# Redesigning a nanobody against a PPC domain-containing protein

The target is a PPC domain-containing protein from unclassified Elusimicrobiota.

Target sequence: MRFKKDDSRYFLKLERGEDVLEALLRFAGETGVVSGSLTGIGAVADPVIGYYDLARKAYLRHELRGEYEVVSLTGSLSESEGRPMPHLHVVLSGPDGAARAGHLFSARVSLTLEAAFQSYPWPLVRKPDPDTGLKLLDLP

Starting nanobody, numbered sequentially along the chain: QVQLVESGGGLVQPRGSLRLSCAASGFINGYSEMSWYRQAPGKEREMVSTISLFWPDTNYSDSVKGRFTISRDNAKNTVYLHMNSLKPEDTAVYYCNARPSRGGPWGQGTQVTVSS

Co-folded model of the target and the binder:
Amino acid sequence: MRFKKDDSRYFLKLERGEDVLEALLRFAGETGVVSGSLTGIGAVADPVIGYYDLARKAYLRHELRGEYEVVSLTGSLSESEGRPMPHLHVVLSGPDGAARAGHLFSARVSLTLEAAFQSYPWPLVRKPDPDTGLKLLDLP
Amino acid sequence: QVQLVESGGGLVQPRGSLRLSCAASGFINGYSEMSWYRQAPGKEREMVSTISLFWPDTNYSDSVKGRFTISRDNAKNTVYLHMNSLKPEDTAVYYCNARPSRGGPWGQGTQVTVSS
């Protein structure tokens, strides 16, 4: 993974073989960014996405095989209990052009992935929410 | 680098229970999932269970569904494998691994032996 910095903004290039979330976590560790938002495009293999079932308070997990276009990657970097916490959603397109979308758990970069990242100088803190069973942003 | 230490293995009777622990230390901010794998003598290492460190998401191999439960304690940087209804075929060295990648890091393993 490589990047260029302009003030609070970064442009990232993730390289073939890297996991998307692990690369973002490494980026945060190397740069010291504590929060931000990102958008990106690229190609991934064997992505794992999910849909949150609120009644069960659990994800429906979908393990996809093969290579997919990342038509859209959006998300945030926040923190929970002092740890950096990425939150990414994707829209993926397969060889037949059919779209699949959801919460991203993992994906291996198959060609390249490029992303614009906007950092903030303050933490975005998440706290457990009993009603949803998720860690939600705690904004003033 | 993150460092992983497995514990809690031992000798147990069939239909018995055991709880394994995987304690993480060092650089703990670089991964998003923890997994348990096992390796029986003469067999390849196989996935047992995975847990997301951020989201309420767990996964199990078919051979352990309904018998094993994975959980985490973020305050202790520890992941647990609660094993119930143990069978002789569950005999293996159990390893924990950070991230779903095969490349590491791995713990040293803990032996689970279910008597026949």
């Amino acid at each position: 993974m490589r990047f260029k910095k302009d003030d609070s903004r970064y442009f990232l290039k993730l390289e073939r073989g890297e996991d998307v979330l692990e690369a973002l976590l490494r980026f945060a560790g190397e740069t010291g960014v504590v929060s931000g938002s990102l958008t990106g495009i690229g190609a991934v293999a064997d992505p794992v996405i999910g849909y949150y079932d609120l009644a069960r308070k659990a994800y429906l997990r979908h393990e996809l095989r093969g290579e997919y276009e990342v038509v859209s990657l959006t998300g945030s970097l926040s923190e929970s209990e002092g740890r950096p916490m990425p939150h990414l959603h994707v829209v993926l397109s397969g060889p037949d052009g059919a779209a699949r979308a959801g919460h991203l758990f993992s994906a291996r970069v198959s060609l390249t992935l490029e992303a614009a990242f906007q950092s903030y100088p303050w933490p975005l803190v998440r706290k457990p929410d009993p009603d949803t069973g998720l860690k939600l942003l705690d904004l003033p | 680098q993150v460092q992983l230490v497995e514990s809690g293995g031992g000798l147990v009777q069939p239909r018995g229970s055991l709880r394994l622990s995987c304690a993480a230390s060092g650089f703990i901010n670089g991964y998003s999932e923890m997994s348990w794998y096992r390796q029986a003598p003469g067999k390849e290492r196989e996935m047992v269970s995975t847990i997301s460190l951020f989201w309420p998401d767990t996964n199990y191999s078919d051979s352990v569904k309904g018998r094993f439960t994975i959980s985490r304690d973020n305050a202790k940087n520890t992941v647990y494998l609660h094993m119930n209804s143990l069978k002789p075929e569950d005999t293996a060295v159990y390893y924990c691994n950070a991230r779903p990648s095969r490349g590491g890091p791995w713990g040293q393993g803990t032996q689970v032996t279910v008597s026949s």

All structures and outcomes here come from computational prediction of the binding interface, not from measurement.

## N29D

With N29D in CDR1, the binder plausibly binds about as well as before, by prediction. Asn29 rests against the target's Pro84, and aspartate keeps that contact while adding a salt bridge to target Arg83. The benefit may be offset by the cost of pulling water away from the charges. The starting sequence remains the working design.

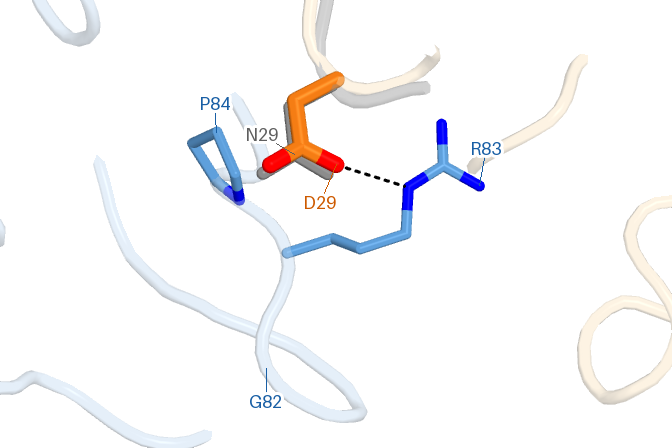
N29D beside target Arg83 and Pro84, with the old side chain in gray, the new one in orange and target residues in blue. Only one of the repeated predictions is pictured each time, with dashes for its possible hydrogen bonds; the text follows the consensus of the predictions, so the two can differ.

## E33V

With E33V, predicted binding comes out about equal to the working design. Glu33 in CDR1 forms a salt bridge with target Arg61, whereas valine only grazes target Phe105. The bridge appears dispensable, perhaps because the binder's Asp57 also pairs with Arg61. Glu33 stays.

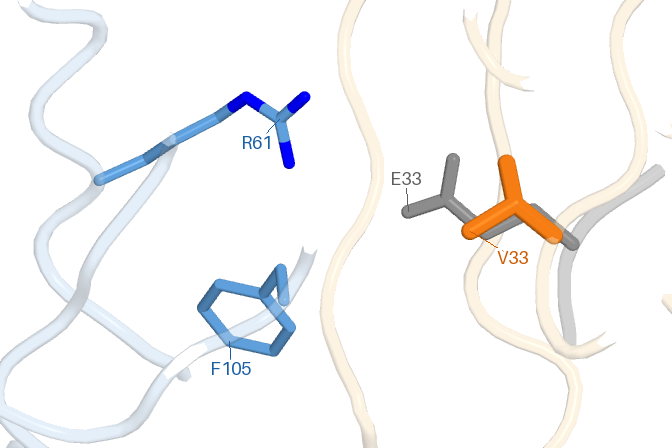
E33V with target Arg61 and Phe105.

## Y31L

Following Y31L, the binder is expected to bind about as strongly as before. Tyrosine and leucine at this CDR1 position both just brush the target's Leu25 and Arg83, so the aromatic ring seems to contribute little. The substitution is set aside.

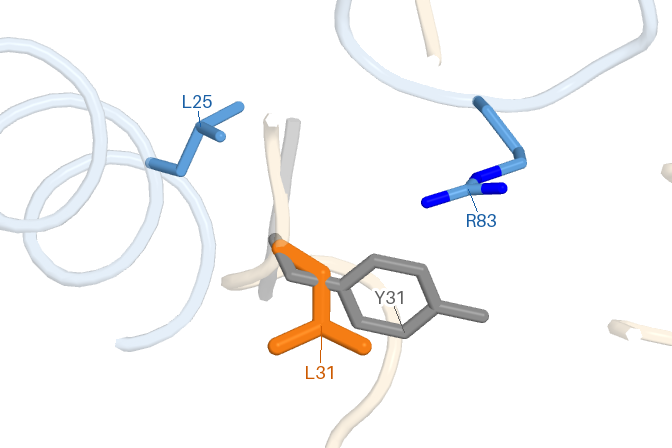
Y31L with target Leu25 and Arg83.

## L53Y and P56S

With L53Y and P56S in CDR2, predicted affinity turns out far lower. Leu53 makes only marginal contact with target Arg83, while Pro56 nestles against target Tyr52, Tyr59 and Leu134. The new design cannot be placed reliably on the target, so its contacts are unknown. Losing proline's rigid, nonpolar ring could be responsible, but so could the bulkier tyrosine. Neither is kept.

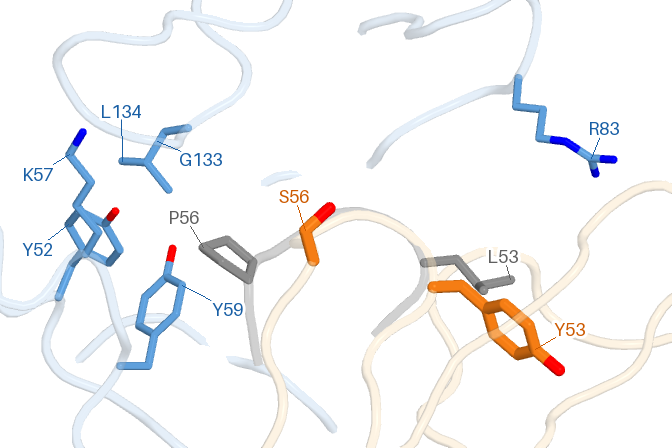
L53Y and P56S with target Tyr52, Tyr59, Arg83 and Leu134.

## R99F

With R99F in CDR3, the prediction is that the binder may well bind more avidly. Arg99 both lies against target Glu22 and forms a salt bridge with it. Phenylalanine gives up the bridge but keeps the packing, and the binder's Ser101 now settles against target Asp19.

Glutamate has a nonpolar stretch beneath its charged tip, and a flat ring may cover it at less cost than a flexible arginine. This becomes the working design.

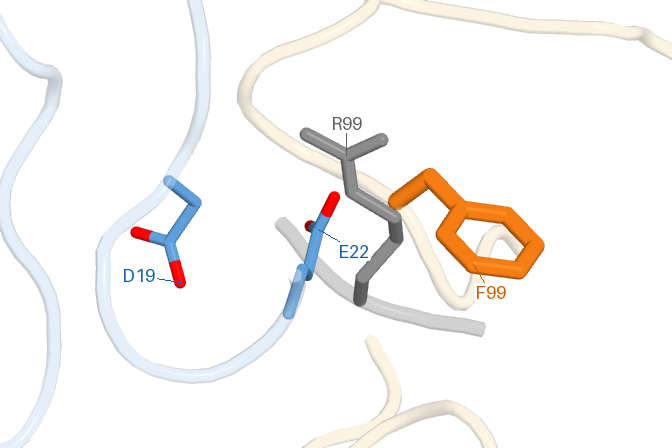
R99F with target Asp19 and Glu22.

## G30L

For G30L in CDR1, the predicted binding is essentially unchanged. Gly30 skims Glu22 and Leu25 on a target helix, and leucine reaches out to lie against Arg26 of the same helix. That added contact apparently counts for little by itself, and the working design keeps glycine.

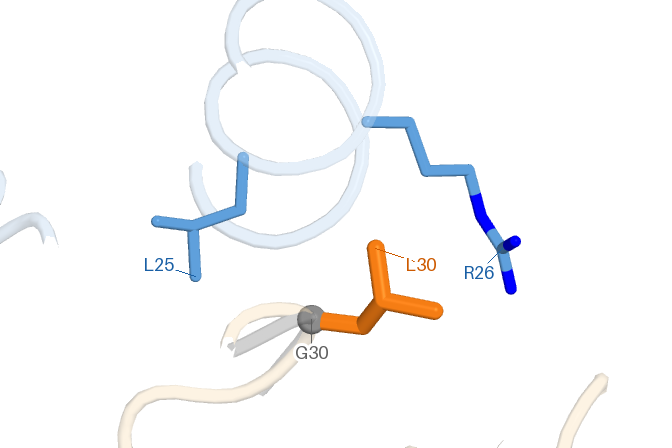
G30L with target Leu25 and Arg26.

## I28A, S32R and A98G

With I28A, S32R and A98G in place, the modelled binder plausibly binds far worse. The whole pose shifts. Position 28 leaves target Arg83 for Leu25 and Arg26, with a backbone hydrogen bond to Glu22. Ser32 lightly touches target Leu21 and Leu25, whereas Arg32 forms a salt bridge with Glu22. Gly98 in CDR3 loses alanine's faint contact with that glutamate.

Other new contacts appear, but the binder's Asn29 leaves target Pro84, and its Trp55 loses both packing against target Tyr59 and a hydrogen bond to His103. The gains seem a poor trade for unsettling that tryptophan. No single substitution can be blamed, and all are dropped.

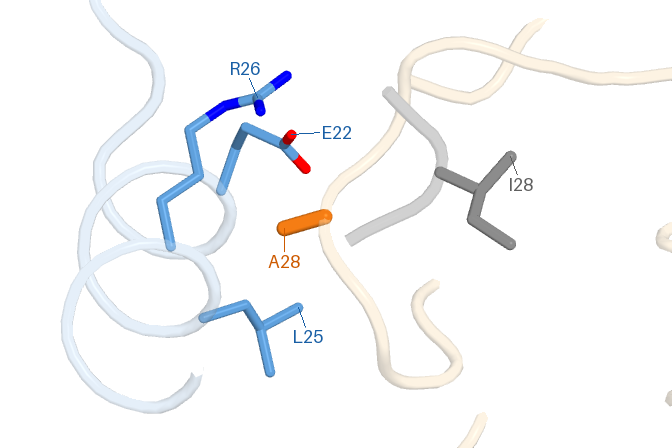
I28A with target Glu22, Leu25 and Arg26, the old binder laid onto the new pose.

## Y31W, S32W and L53F

With Y31W, S32W and L53F, computed binding comes out far weaker than for the working design. Trp31 loses tyrosine's slight contact with target Leu25, and Phe53 remains as peripheral as leucine. Trp32 reaches much further than serine, pressing against target Asp19, Leu21 and Glu22 and hydrogen bonding to the backbone of Phe105.

Meanwhile, the binder's Asn29, Trp55 and Asn59 lose their packing against target Pro84, Leu134 and Arg61, respectively. The added bulk may prop the surfaces apart. The working design is unchanged.

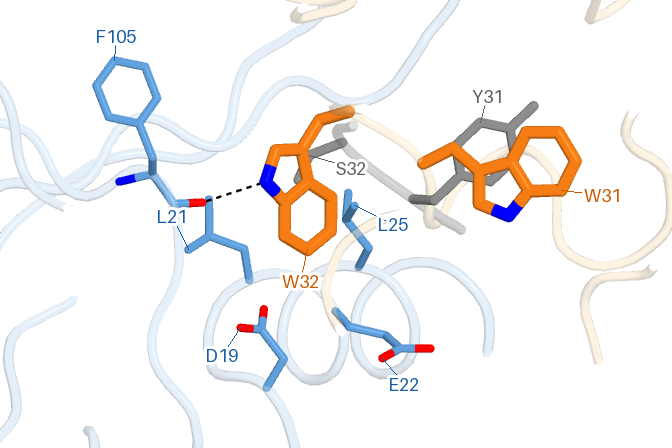
Y31W and S32W with target Asp19, Leu21, Glu22, Leu25 and Phe105.

## G30L, Y31L and M34L

Following G30L, Y31L and M34L in CDR1, the binder is predicted to bind more strongly. Unlike glycine, Leu30 lies firmly across target Leu25 and Arg26. Position 31 goes from brushing Leu25 to making a backbone hydrogen bond with target Arg83. Position 34 has no lasting target contact as either residue. In CDR3, Ser101 trades packing against target Asp19 for a hydrogen bond, and its backbone bonds to target Arg108.

G30L and Y31L were each neutral alone, although Y31L was tested before Phe99 arrived. The combination may seat the loop better, or M34L may help indirectly. All three enter the working design.

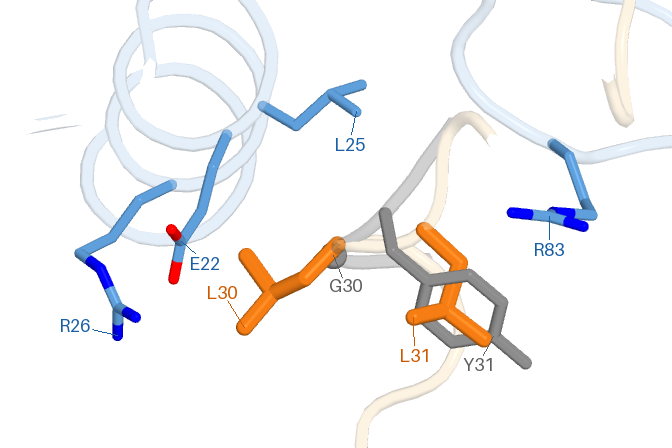
G30L and Y31L with target Glu22, Leu25, Arg26 and Arg83.

## N29F, S32Y and W55Y

After N29F, S32Y and W55Y, expected affinity is far lower. In the working design, Asn29 rests on target Pro84 and Ser32 on Leu21. Trp55 in CDR2 sits among target Tyr59, Met85, His87, His103 and Phe105, hydrogen bonding to His103.

No trustworthy pose emerges for the new design. Tyrosine may fill the tryptophan's site poorly, or the larger CDR1 residues may crowd the interface, and this design cannot separate the two. None is retained.

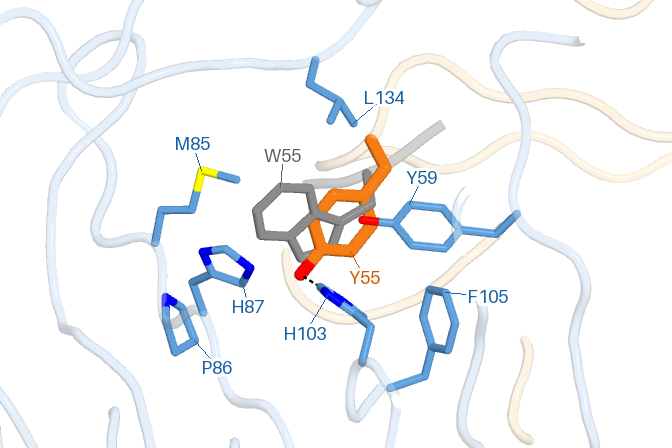
W55Y with target Tyr59, Met85, His87, His103 and Phe105.

## L30D

With L30D, the modelled binder may well bind far less avidly. Leucine's packing against target Leu25 and Arg26 dwindles to a graze, and Ser101 loses its hydrogen bonds to target Asp19 and Arg108.

Aspartate forms no salt bridge with Arg26. Since glycine was tolerated here earlier, lost packing may be only part of the story: a charge beside the target's nonpolar Leu25 and acidic Glu22 is probably unfavorable in itself. Leu30 stays.

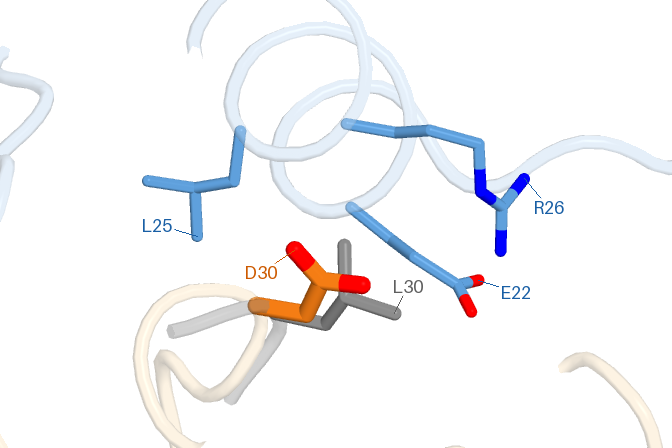
L30D with target Glu22, Leu25 and Arg26.

## P56A

For P56A, the prediction is weakened binding relative to the working design. Proline fits against target Tyr52, Tyr59 and Leu134, whereas alanine only skirts Lys57 and Gly133.

Several changes elsewhere look helpful. The binder's Glu33 regains a salt bridge to target Arg61 that had lapsed, Phe54 meets target Leu25, Asn74 hydrogen bonds to target Glu81, and Arg102 moves away from the like-charged target Arg26. They do not compensate, which suggests that proline's packing or rigidity matters. Pro56 is kept.

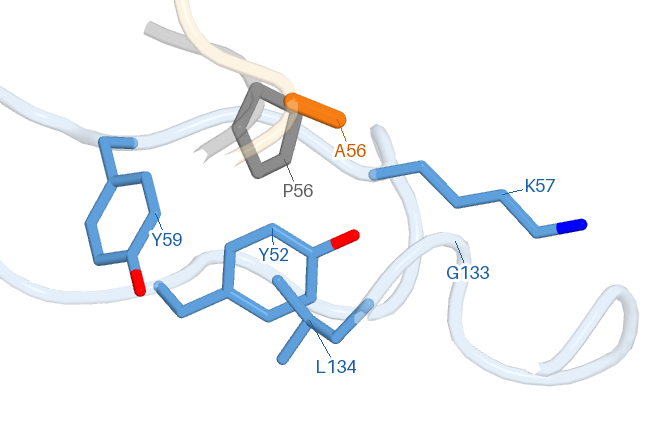
P56A with target Tyr52, Lys57, Tyr59, Gly133 and Leu134.

## F27L and S32T

With F27L and S32T in CDR1, the binder plausibly binds better, by prediction. Phe27 only grazes target Gly29, and Leu27 has no consistent contact. Thr32 keeps serine's packing against target Leu21 and extends it to Pro86, while Glu33 recovers its salt bridge to target Arg61.

Threonine's extra methyl group may fill a small nonpolar gap, though an effect of Leu27 on the loop cannot be excluded. Both join the working design.

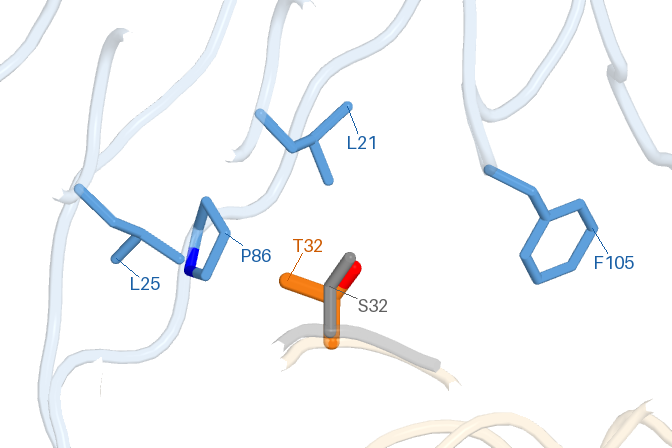
S32T with target Leu21, Leu25, Pro86 and Phe105.

## S101A

With S101A in CDR3, predicted binding comes out level with the working design. Alanine cannot make serine's hydrogen bond to target Asp19, but the backbone bond to target Arg108 survives. The hydroxyl therefore seems optional. Ser101 remains.

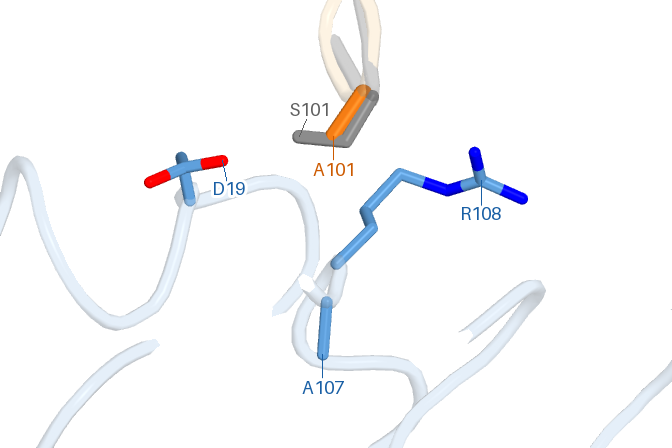
S101A with target Asp19 and Arg108.

## E33S

Following E33S, the binder is expected to hold the target about as strongly as before. Serine gives up the salt bridge to target Arg61 and finds no steady partner. As with valine, losing this charge pair seems to cost little. The working design keeps Glu33.

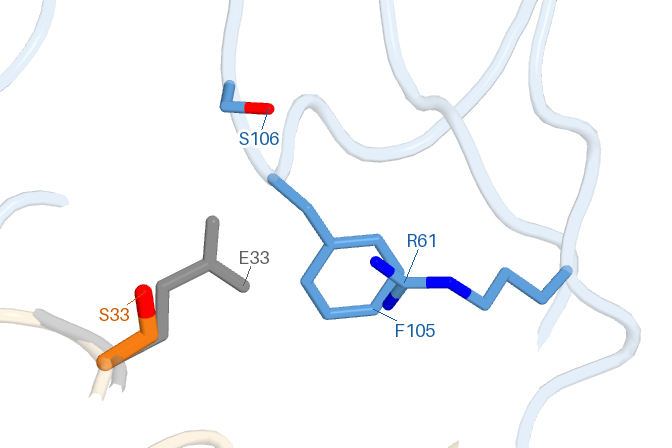
E33S with target Arg61 and Phe105.

## T32K and E33Q

With T32K and E33Q, computed affinity turns out lower. Lys32 still touches target Leu21 and adds a salt bridge to Asp19 and a hydrogen bond to the Phe105 backbone, but loses threonine's contact with Pro86. Gln33 gives up the bridge to target Arg61.

The binder's Leu30 also comes off target Leu25 and Arg26. At target Arg83, Ile28 swaps its backbone hydrogen bond for packing, and the binder's Asn77 adds a hydrogen bond. Because position 33 tolerates losing its charge, the long lysine is the likelier cause, though it is not tested alone. Both are dropped.

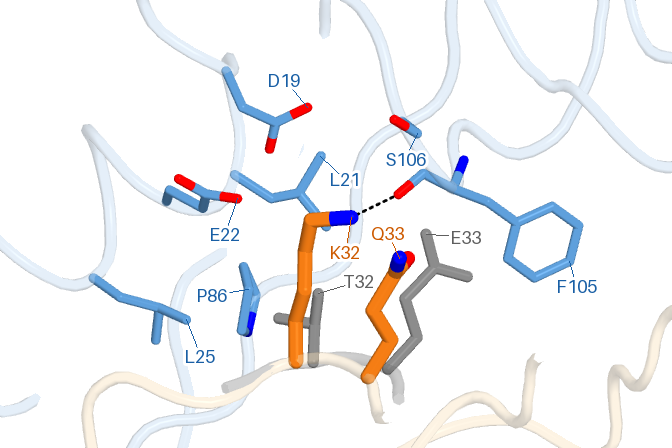
T32K and E33Q with target Asp19, Leu21, Leu25, Pro86 and Phe105.

## L30F and F99L

With L30F and F99L, the modelled binder may well bind much less avidly. Phe30 covers target Leu25 and Arg26 as leucine does, but Leu99 loses phenylalanine's packing against Glu22 and merely brushes Ser106. Thr32 slips off target Pro86, and Ser101 loses its hydrogen bonds to Asp19 and Arg108.

Leucine may be too short to support CDR3 at position 99, or the larger ring at 30 may displace its neighbors. Neither substitution is adopted.

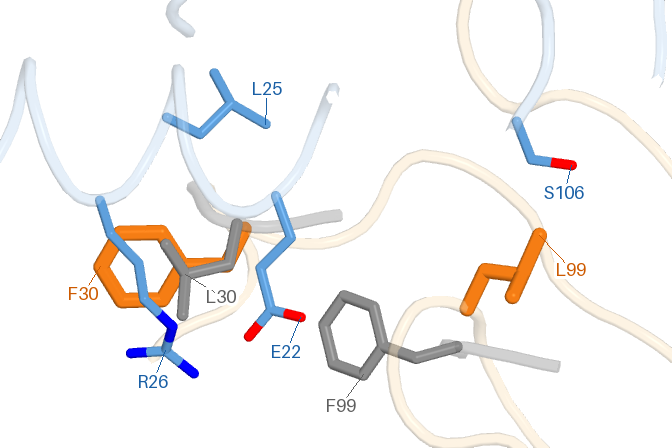
L30F and F99L with target Glu22, Leu25, Arg26 and Ser106.

## E33R and S101E

For E33R and S101E, binding is predicted to weaken relative to the working design. Position 33 switches its salt bridge from target Arg61 to Asp19. Glu101 loses serine's hydrogen bonds to target Asp19 and Arg108 and brings a negative charge close to that aspartate. The binder's Asp57 also stops packing against target Tyr59.

Repulsion at position 101 is a reasonable explanation, given that neutral alanine is tolerated, but Arg33 may contribute too. The working design stands.

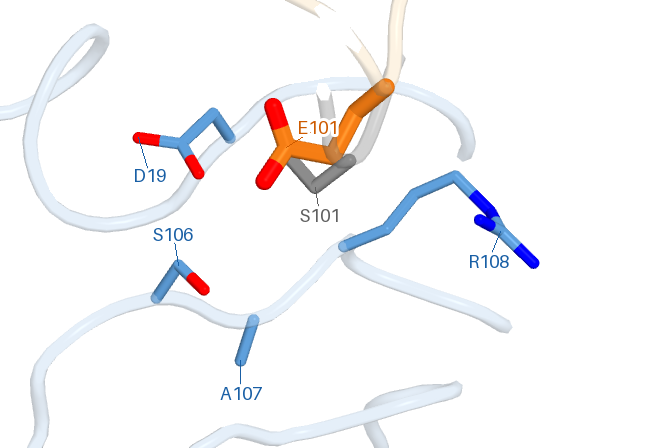
S101E with target Asp19 and Arg108.

## The resulting nanobody

The best design carries F27L, G30L, Y31L, S32T, M34L and R99F. It is predicted to bind far better than the starting nanobody, with a confidently modelled interface.

Final sequence: QVQLVESGGGLVQPRGSLRLSCAASGLINLLTELSWYRQAPGKEREMVSTISLFWPDTNYSDSVKGRFTISRDNAKNTVYLHMNSLKPEDTAVYYCNAFPSRGGPWGQGTQVTVSS

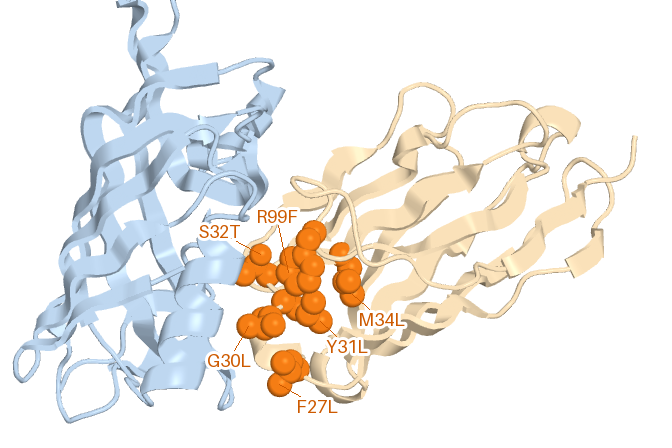
The whole final complex, with the target in pale blue, the binder in pale orange and side chains that differ from the start as orange spheres.

## What this target wants from a binder

The predictions favor a nonpolar anchor in CDR2. The binder's Phe54 lies on target Met85 and Pro86, Trp55 fills the site around target His87, His103 and Phe105, and Pro56 fits against target Tyr52, Tyr59 and Leu134. Proline has the most direct support, since replacing it alone weakens predicted binding. Beside them, the binder's Asp57 and Asn59 supply polar partners for target Arg61 and Glu63.

Along the target helix from Leu21 to Arg26, the predictions favor well-fitted, uncharged side chains: leucine at binder position 30, a small residue such as threonine at 32, and phenylalanine at 99. The binder's backbone does useful-looking work too, bonding to target Arg83 from positions 28 and 31 and to Arg108 from 101. Position 33 accepts glutamate, valine or serine, and 101 accepts serine or alanine.

The predictions argue against an acidic residue at 30 and probably at 101. Every design with a long or bulky residue at 32 also fares worse, although each carries other substitutions. Salt bridges are a poor guide on this surface, where adding one never brings a predicted gain and keeping the loops closely seated appears to matter more.